The starting design is a nanobody of 122 residues, modelled against a helix-hairpin-helix domain-containing protein from Brachymonas. Every structure and outcome here is a prediction, and none rests on measurement.

Target: MSPALGPSVFPDAERERLLALKGVGPAVLLRLEQTGHAPLAALVGADPVEIVAEIADLMRSSCWKNNPHAIRAIGSAIDLANLQHEEGQA

Starting design: QVQLAESGGGLVQAGGSLRLSCAASGRTVEWYRMGWFRQAPGKERDFVAGINVRGGSTYYADSVKGRFTITRDNYKNTLYLQMDSLKPEDTAVYYCKGTYRNLDTGSYGFVWGQGTLVTVSS

The predicted pose of the binder on its target:
Amino acid sequence: MSPALGPSVFPDAERERLLALKGVGPAVLLRLEQTGHAPLAALVGADPVEIVAEIADLMRSSCWKNNPHAIRAIGSAIDLANLQHEEGQA
Amino acid sequence: QVQLAESGGGLVQAGGSLRLSCAASGRTVEWYRMGWFRQAPGKERDFVAGINVRGGSTYYADSVKGRFTITRDNYKNTLYLQMDSLKPEDTAVYYCKGTYRNLDTGSYGFVWGQGTLVTVSS
Repeated sequence: MSPALGPSVFPDAERERLLALKGVGPAVLLRLEQTGHAPLAALVGADPVEIVAEIADLMRSSCWKNNPHAIRAIGSAIDLANLQHEEGQA
Repeated sequence: QVQLAESGGGLVQAGGSLRLSCAASGRTVEWYRMGWFRQAPGKERDFVAGINVRGGSTYYADSVKGRFTITRDNYKNTLYLQMDSLKPEDTAVYYCKGTYRNLDTGSYGFVWGQGTLVTVSS
């Protein structure tokens, strides 16, 4: 079982929605949780380039930095967060 | 070194108000996202509110929307959480989180404060 060691985690319902996004797998979710970007409300209005850069520095990995696939994946997660936020404002 | 220090916690009656402060310090850093989280006894830490330093846009958890207000004073490098219409379920240790860029190295980082206890009695 994955330990719940981060400061916050995605609830199961949000995890299911996120995992359905192209390029968003368990590793992406883990990195978002490790950097304090869970639950989805914490991602509302974020800049995907800044989040990708933060994750790249955490991982010490150039594979993430300016990677268009990573930016698109994080952007999709942010779009989902923004959509959920707009729906909740009714 | 980069630090966040929360203050303003205490005991308050239900329906009351409280204002938390989070003083940010650190030479040669640029803050870009800051926020409040809380942890009730026996629970995981939850998101409360956040602010993008650039542009000033704010975001709230559904459970506090309309009751809590996050603001930031750029000159004092201080983040605030105004908590109105407090309920017993708001009882928690409140933590400040800040994400920054180190201007000397270009690296990103984040830091948590030590927490400040808020107790809301019925």

Numbering runs sequentially along each chain, not by an antibody scheme. The binder's CDR3 lies against target helices, with Y108 on A53, E54 and D57, and K97 and F110 at T35. Binder R33, F47, N52 and Y59 cover the target stretch from P39 to A46. Binder R54 forms a salt bridge with target E50, and framework R45 rests on target P7.

## Design 1

Binder N52 hydrogen-bonds to the backbone of target G45, and S107 grazes target D57. Are N52R and S107H likely to strengthen binding?

Result: No, they probably weaken it. No reliable pose emerges, so contacts cannot explain the loss. The start remains the working design.

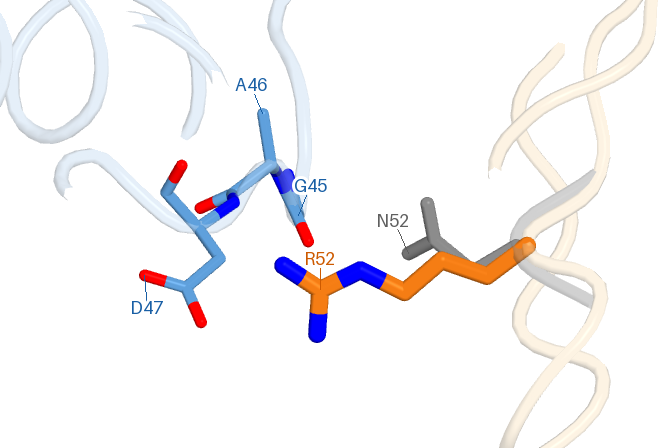
N52R laid onto the earlier pose, with the old side chain gray, the new one orange and target G45, A46 and D47 blue. Each close-up shows one of several predicted models, with close polar atoms joined by dashes; the text counts only contacts that most of the models share.

## Design 2

Binder Y32 lightly touches target E50 and E54, while S107 sits by target D57. Is binding preserved, improved or reduced following Y32R and S107P?

Result: Reduced, in the prediction. The binder's placement is uncertain, and a positive charge near two glutamates is evidently no guarantee of a gain.

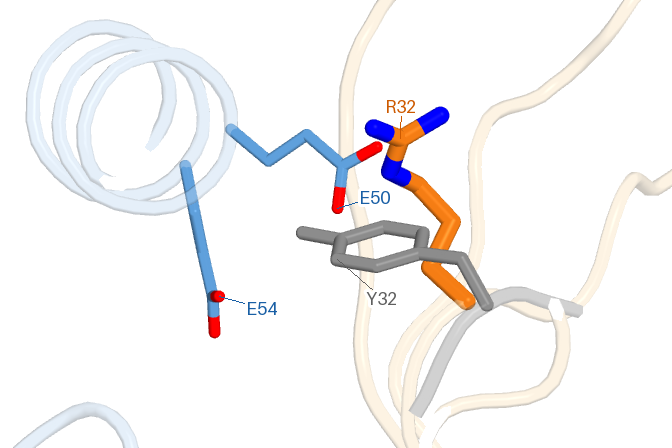
Y32R laid onto the earlier pose beside target E50 and E54.

## Design 3

Binder G106 brushes target D57, and F110 rests on target T35. With G106K and F110L, does the binder become less sticky?

Result: Yes, it is predicted to be less sticky. There is no dependable pose, though losing the flat ring or the flexible glycine could contribute.

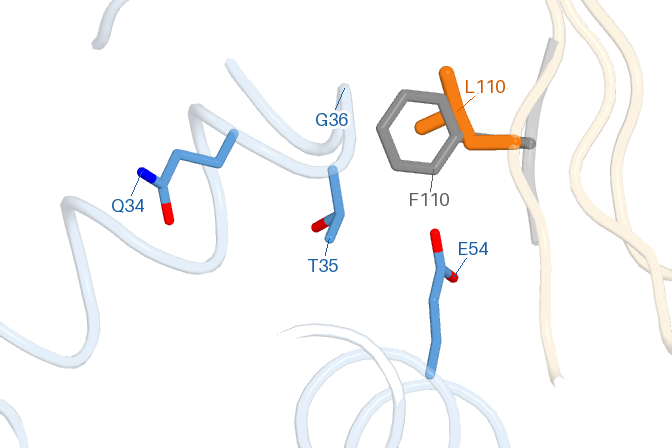
F110L laid onto the earlier pose near target Q34, T35, G36 and E54.

## Design 4

Binder K97 hydrogen-bonds to the backbone of target T35 and lies against G36, while binder F110 also meets T35. Are K97Y and F110S likely to strengthen binding?

Result: No, they probably weaken it. The pose is unresolved; removing both partners of T35 may loosen this patch.

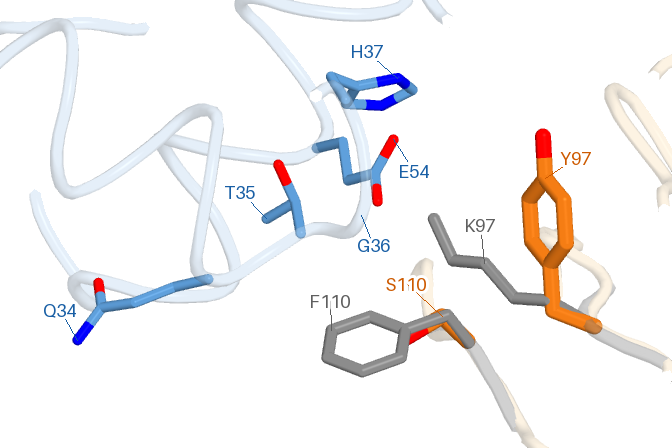
K97Y and F110S laid onto the earlier pose around target T35, G36 and H37.

## Design 5

Binder N52 bonds to the backbone of target G45, and T99 just reaches target E54. Is binding preserved, improved or reduced following N52D and T99S?

Result: Greatly improved, by prediction, and this becomes the working design. The pose shifts and S99 hydrogen-bonds to E54. D52 has no lasting contact, and binder Y108 stops packing against target D57. Serine, lacking threonine's methyl group, may aim its hydroxyl more easily, but the two replacements' effects cannot be separated.

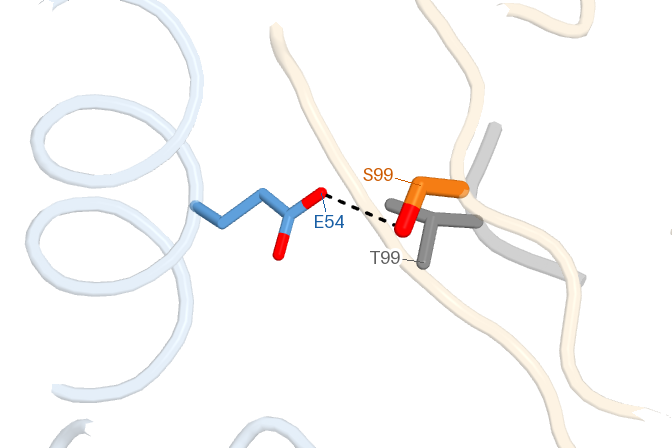
T99S beside target E54.

## Design 6

Binder Y32 now lies on target E50 and hydrogen-bonds to E54. Binder F110 meets target T35 and L58, and L103 has no regular partner. With Y32R, L103I and F110Y, does the binder become less sticky?

Result: Yes, it is expected to be far less sticky. No trustworthy pose forms. Arginine may not reproduce the fit of Y32, or an added hydroxyl at 110 may sit poorly by nonpolar L58.

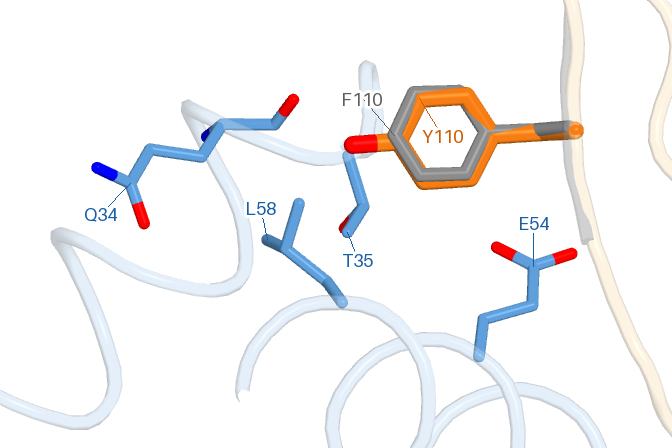
F110Y laid onto the earlier pose near target T35, E54 and L58.

## Design 7

Binder Y32 and S99 both hydrogen-bond to target E54. Are Y32F and S99G likely to strengthen binding?

Result: No, they probably weaken it greatly. F32 lies against target E50 and E54, but G99 only skims E54. Binder Y108 also loses its E54 contact and its backbone bond to target D57. Each replacement deletes a hydroxyl, suggesting that the E54 carboxylate needs hydrogen-bond donors as well as packing.

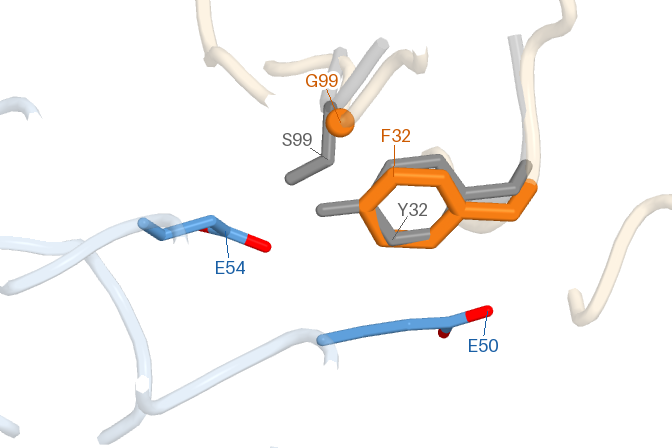
Y32F and S99G with target E50 and E54.

## Design 8

Binder D52 has no stable contact. Y108 lies on target E50, A53 and E54, and its backbone bonds to D57. Is binding preserved, improved or reduced following D52N and Y108H?

Result: Improved in the model, and both replacements join the working design. H108 keeps these contacts except E50, and N52 grazes target V44 and G45. Binder R45 gains target S8, while Y95 leaves target L5. Shedding a negative charge near an acidic surface may help, though the contacts show no clear cause.

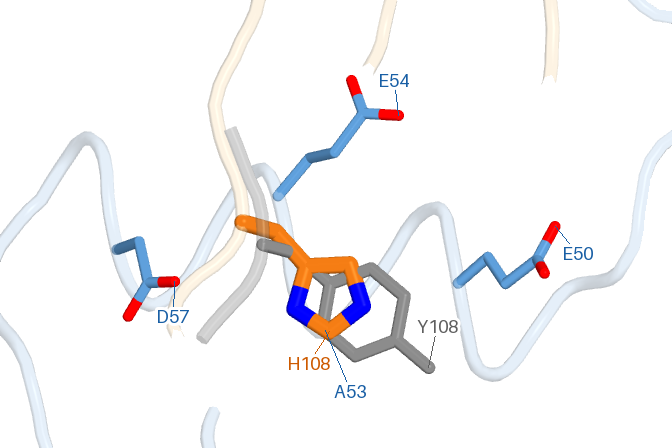
Y108H against target E50, A53, E54 and D57.

## Design 9

Binder R33 hydrogen-bonds to the target backbone at A42 and V44 and rests on A46. Binder Y59 covers A42 and V44. With R33Y and Y59E, does the binder become less sticky?

Result: Yes, less sticky as modelled. E59 meets target A41 and V44 and hydrogen-bonds to H85, and binder Y32 and R45 gain bonds to the target backbone. However, Y33 only brushes target H37 and A42. The loss of arginine's bonds may outweigh those gains.

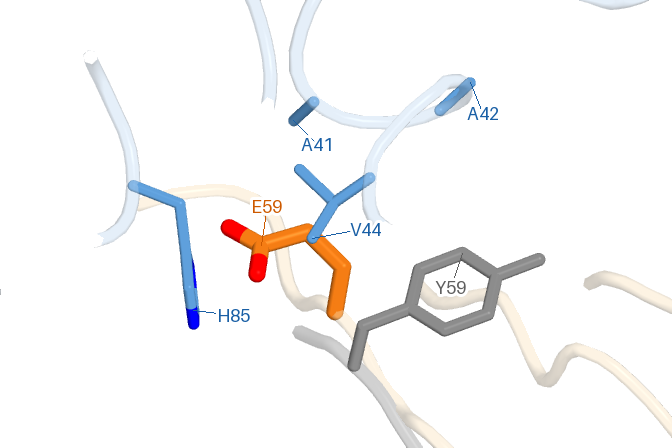
Y59E among target A41, A42, V44 and H85.

## Design 10

Binder Y32 covers target E50 and bonds to E54, while R33 holds the target backbone at A42 and V44. Are Y32M and R33K likely to strengthen binding?

Result: No, they probably weaken it sharply, and no clear pose remains. Methionine lacks the hydroxyl, and lysine keeps the charge without arginine's broad array of donors; either could matter.

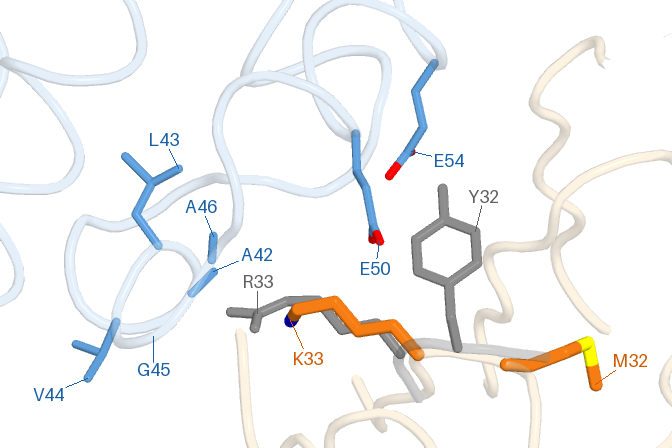
Y32M and R33K with target A42, V44, E50 and E54.

## Design 11

Binder Y32 and S99 share target E54 as a hydrogen-bond partner. Is binding preserved, improved or reduced following Y32M and S99H?

Result: Much reduced, by prediction. The pose is uncertain, but as in design 7, both hydroxyls serving E54 are gone, a plausible common cause.

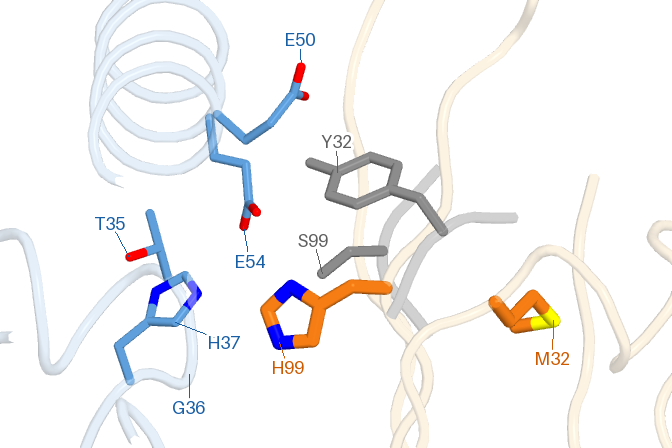
Y32M and S99H near target T35, H37, E50 and E54.

## Design 12

Binder R33 bonds to target A42 and V44, and N52 skims target V44 and G45. With R33N and N52K, does the binder become less sticky?

Result: Yes, it is computed to be less sticky. K52 hydrogen-bonds to the G45 backbone, but N33 only grazes target E50, and binder F37 loses target S8. Asparagine is probably too short to replace arginine here.

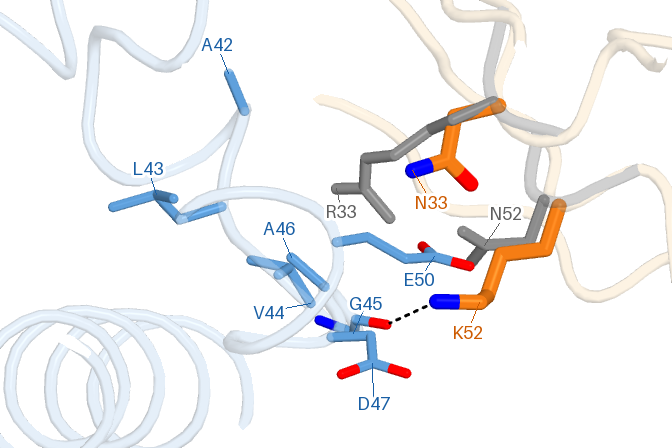
R33N and N52K near target A42, V44, G45 and E50.

## Design 13

Binder N52 lightly meets target V44 and G45, as S107 does target D57. Are N52D and S107E likely to strengthen binding?

Result: No, they probably weaken it. D52 holds no lasting contact and E107 just reaches target D57 and K65, although binder R45 gains a bond to the backbone of target G6. The acidic surface may repel the added charge, but N52D also appears in the gain of design 5, so it cannot simply be blamed.

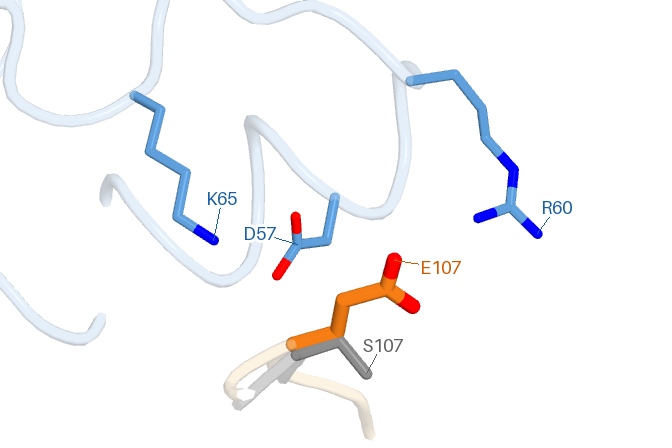
S107E near target D57, R60 and K65.

## Design 14

In the working design, binder R54 and G55 have no persistent target contact, and S107 brushes target D57. Is binding preserved, improved or reduced following R54N, G55D and S107A?

Result: Improved, as predicted binding goes, and all three are carried forward. N54 and D55 remain unengaged, A107 still brushes D57, and binder R45 picks up target P7. These contacts do little to explain the gain.

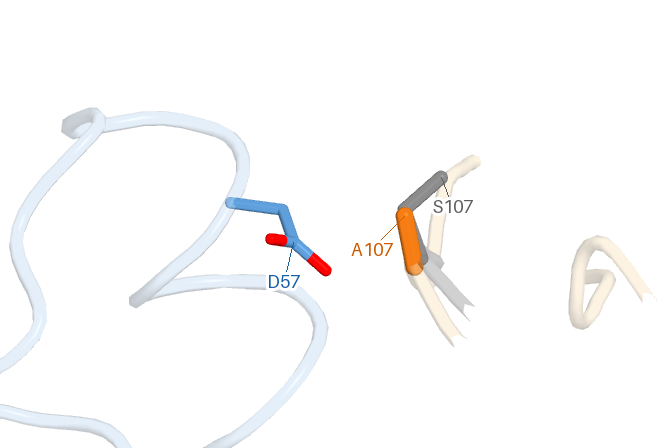
S107A beside target D57.

## Design 15

Binder R33 bonds to target A42 and V44, and F110 lies against target T35 and L58. With R33L and F110I, does the binder become less sticky?

Result: Yes, far less sticky in the model. L33 merely grazes target H37, and I110 keeps T35 but trades L58 for target E54. Leucine's side chain cannot donate hydrogen bonds, a likely cost despite a new bond from binder R45 to the backbone of target L5.

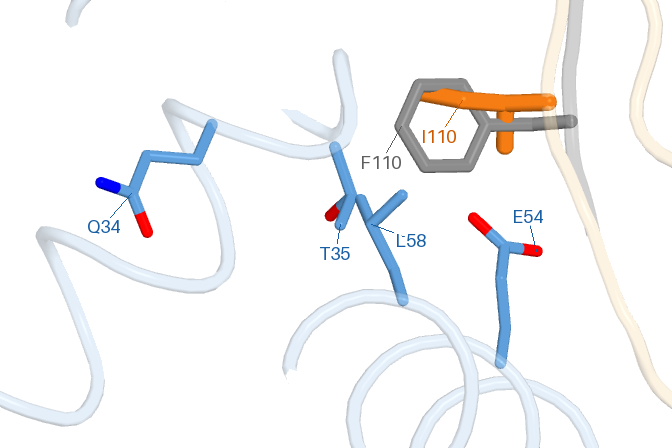
F110I among target Q34, T35, E54 and L58.

## Design 16

Binder N52 skims target G45, K97 bonds to the backbone of target T35, and R101 forms a salt bridge with target E50. Are N52Y, K97S and R101K likely to strengthen binding?

Result: No, they probably weaken it greatly. Serine may be too short to reach T35, but with three replacements and no reliable pose, the cause stays open.

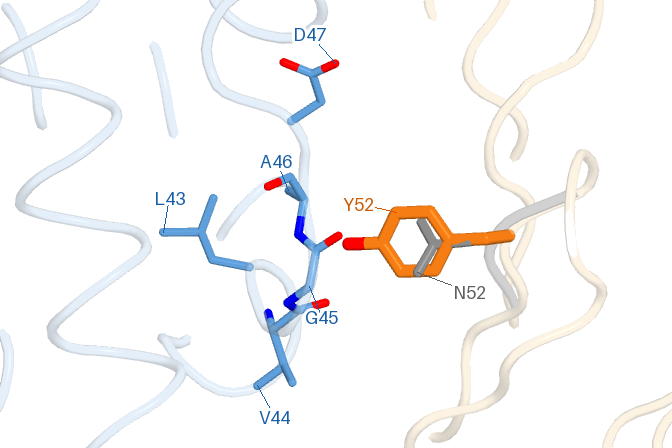
N52Y laid onto the earlier pose near target V44, G45 and A46.

## Design 17

Binder Y59 rests on target V44, and A107 lightly touches target D57. Is binding preserved, improved or reduced following Y59W and A107G?

Result: Improved in the prediction, and both enter the working design. W59 keeps V44 and hydrogen-bonds to the backbone of target A41. G107 stays by D57, and binder R33 adds a bond to the backbone of target G45. Tryptophan's broad ring and NH donor seem suited to this patch, though glycine may also contribute.

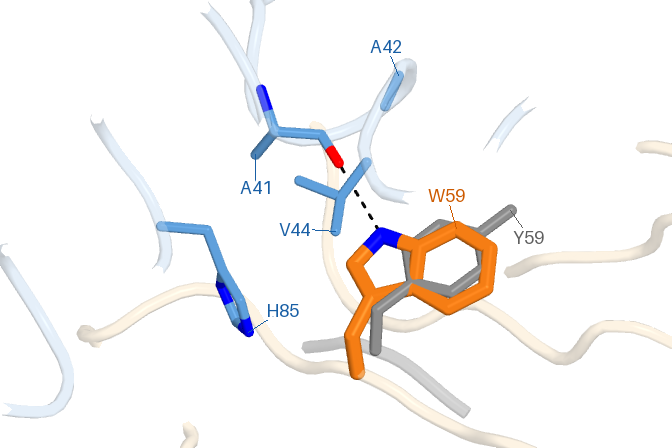
Y59W with target A41, A42, V44 and H85.

## Design 18

Binder S99 hydrogen-bonds to target E54, and R101 pairs with target E50. With S99R and R101Y, does the binder become less sticky?

Result: Yes, it is predicted to be far less sticky. In a shifted pose, R99 takes over the E50 salt bridge and bonds to target H37 and A42, while Y101 meets target A4. Binder Y32 loses its bond to E54, and R33 its bonds to target V44 and G45. The long arginine may displace a network worth more than its new contacts.

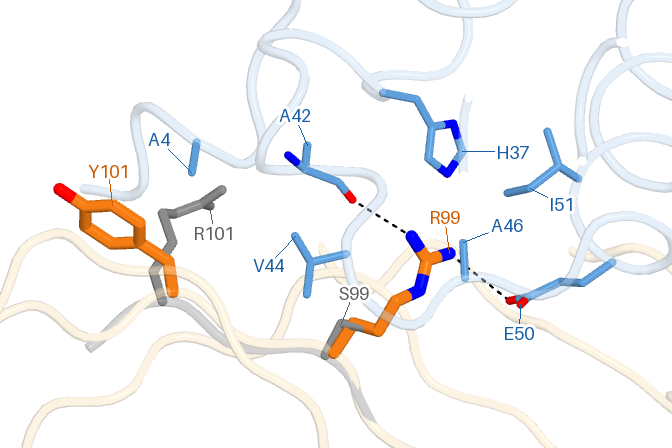
S99R and R101Y, with the old binder laid onto the new pose, near target A4, H37, A42 and E50.

## What the predictions favor

Design 17 is the best overall, with predicted binding far better than the start. It carries R54N, G55D, Y59W, T99S, S107G and Y108H.

Final design: QVQLAESGGGLVQAGGSLRLSCAASGRTVEWYRMGWFRQAPGKERDFVAGINVNDGSTWYADSVKGRFTITRDNYKNTLYLQMDSLKPEDTAVYYCKGSYRNLDTGGHGFVWGQGTLVTVSS

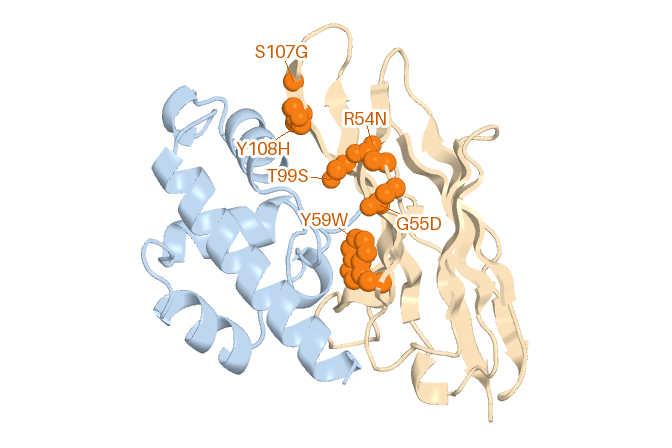
The final complex, with the target pale blue, the binder pale orange and side chains that differ from the start as orange spheres.

Replacements always come in groups here, so preferences at single positions are inferences. Along the target's acidic helix, the predictions favor well-placed polar groups: hydroxyls on binder Y32 and S99 for E54, positive R101 for E50, and a ring at 108, whose backbone bonds to D57.

Exposed target backbone calls for donors with enough reach: binder R33 for A42, V44 and G45, K97 for T35, and W59 for A41. Aromatic rings supply packing, with binder F37 and F47 around target A42, W59 on V44 and F110 on T35.

Binder positions 52, 54, 55 and 107 allow some change, with small, neutral residues appearing favorable at 107. The predictions argue against stripping the hydroxyls at 32 and 99, putting a bulky residue at 99, or replacing R33, K97 or F110, even when new contacts appear in exchange.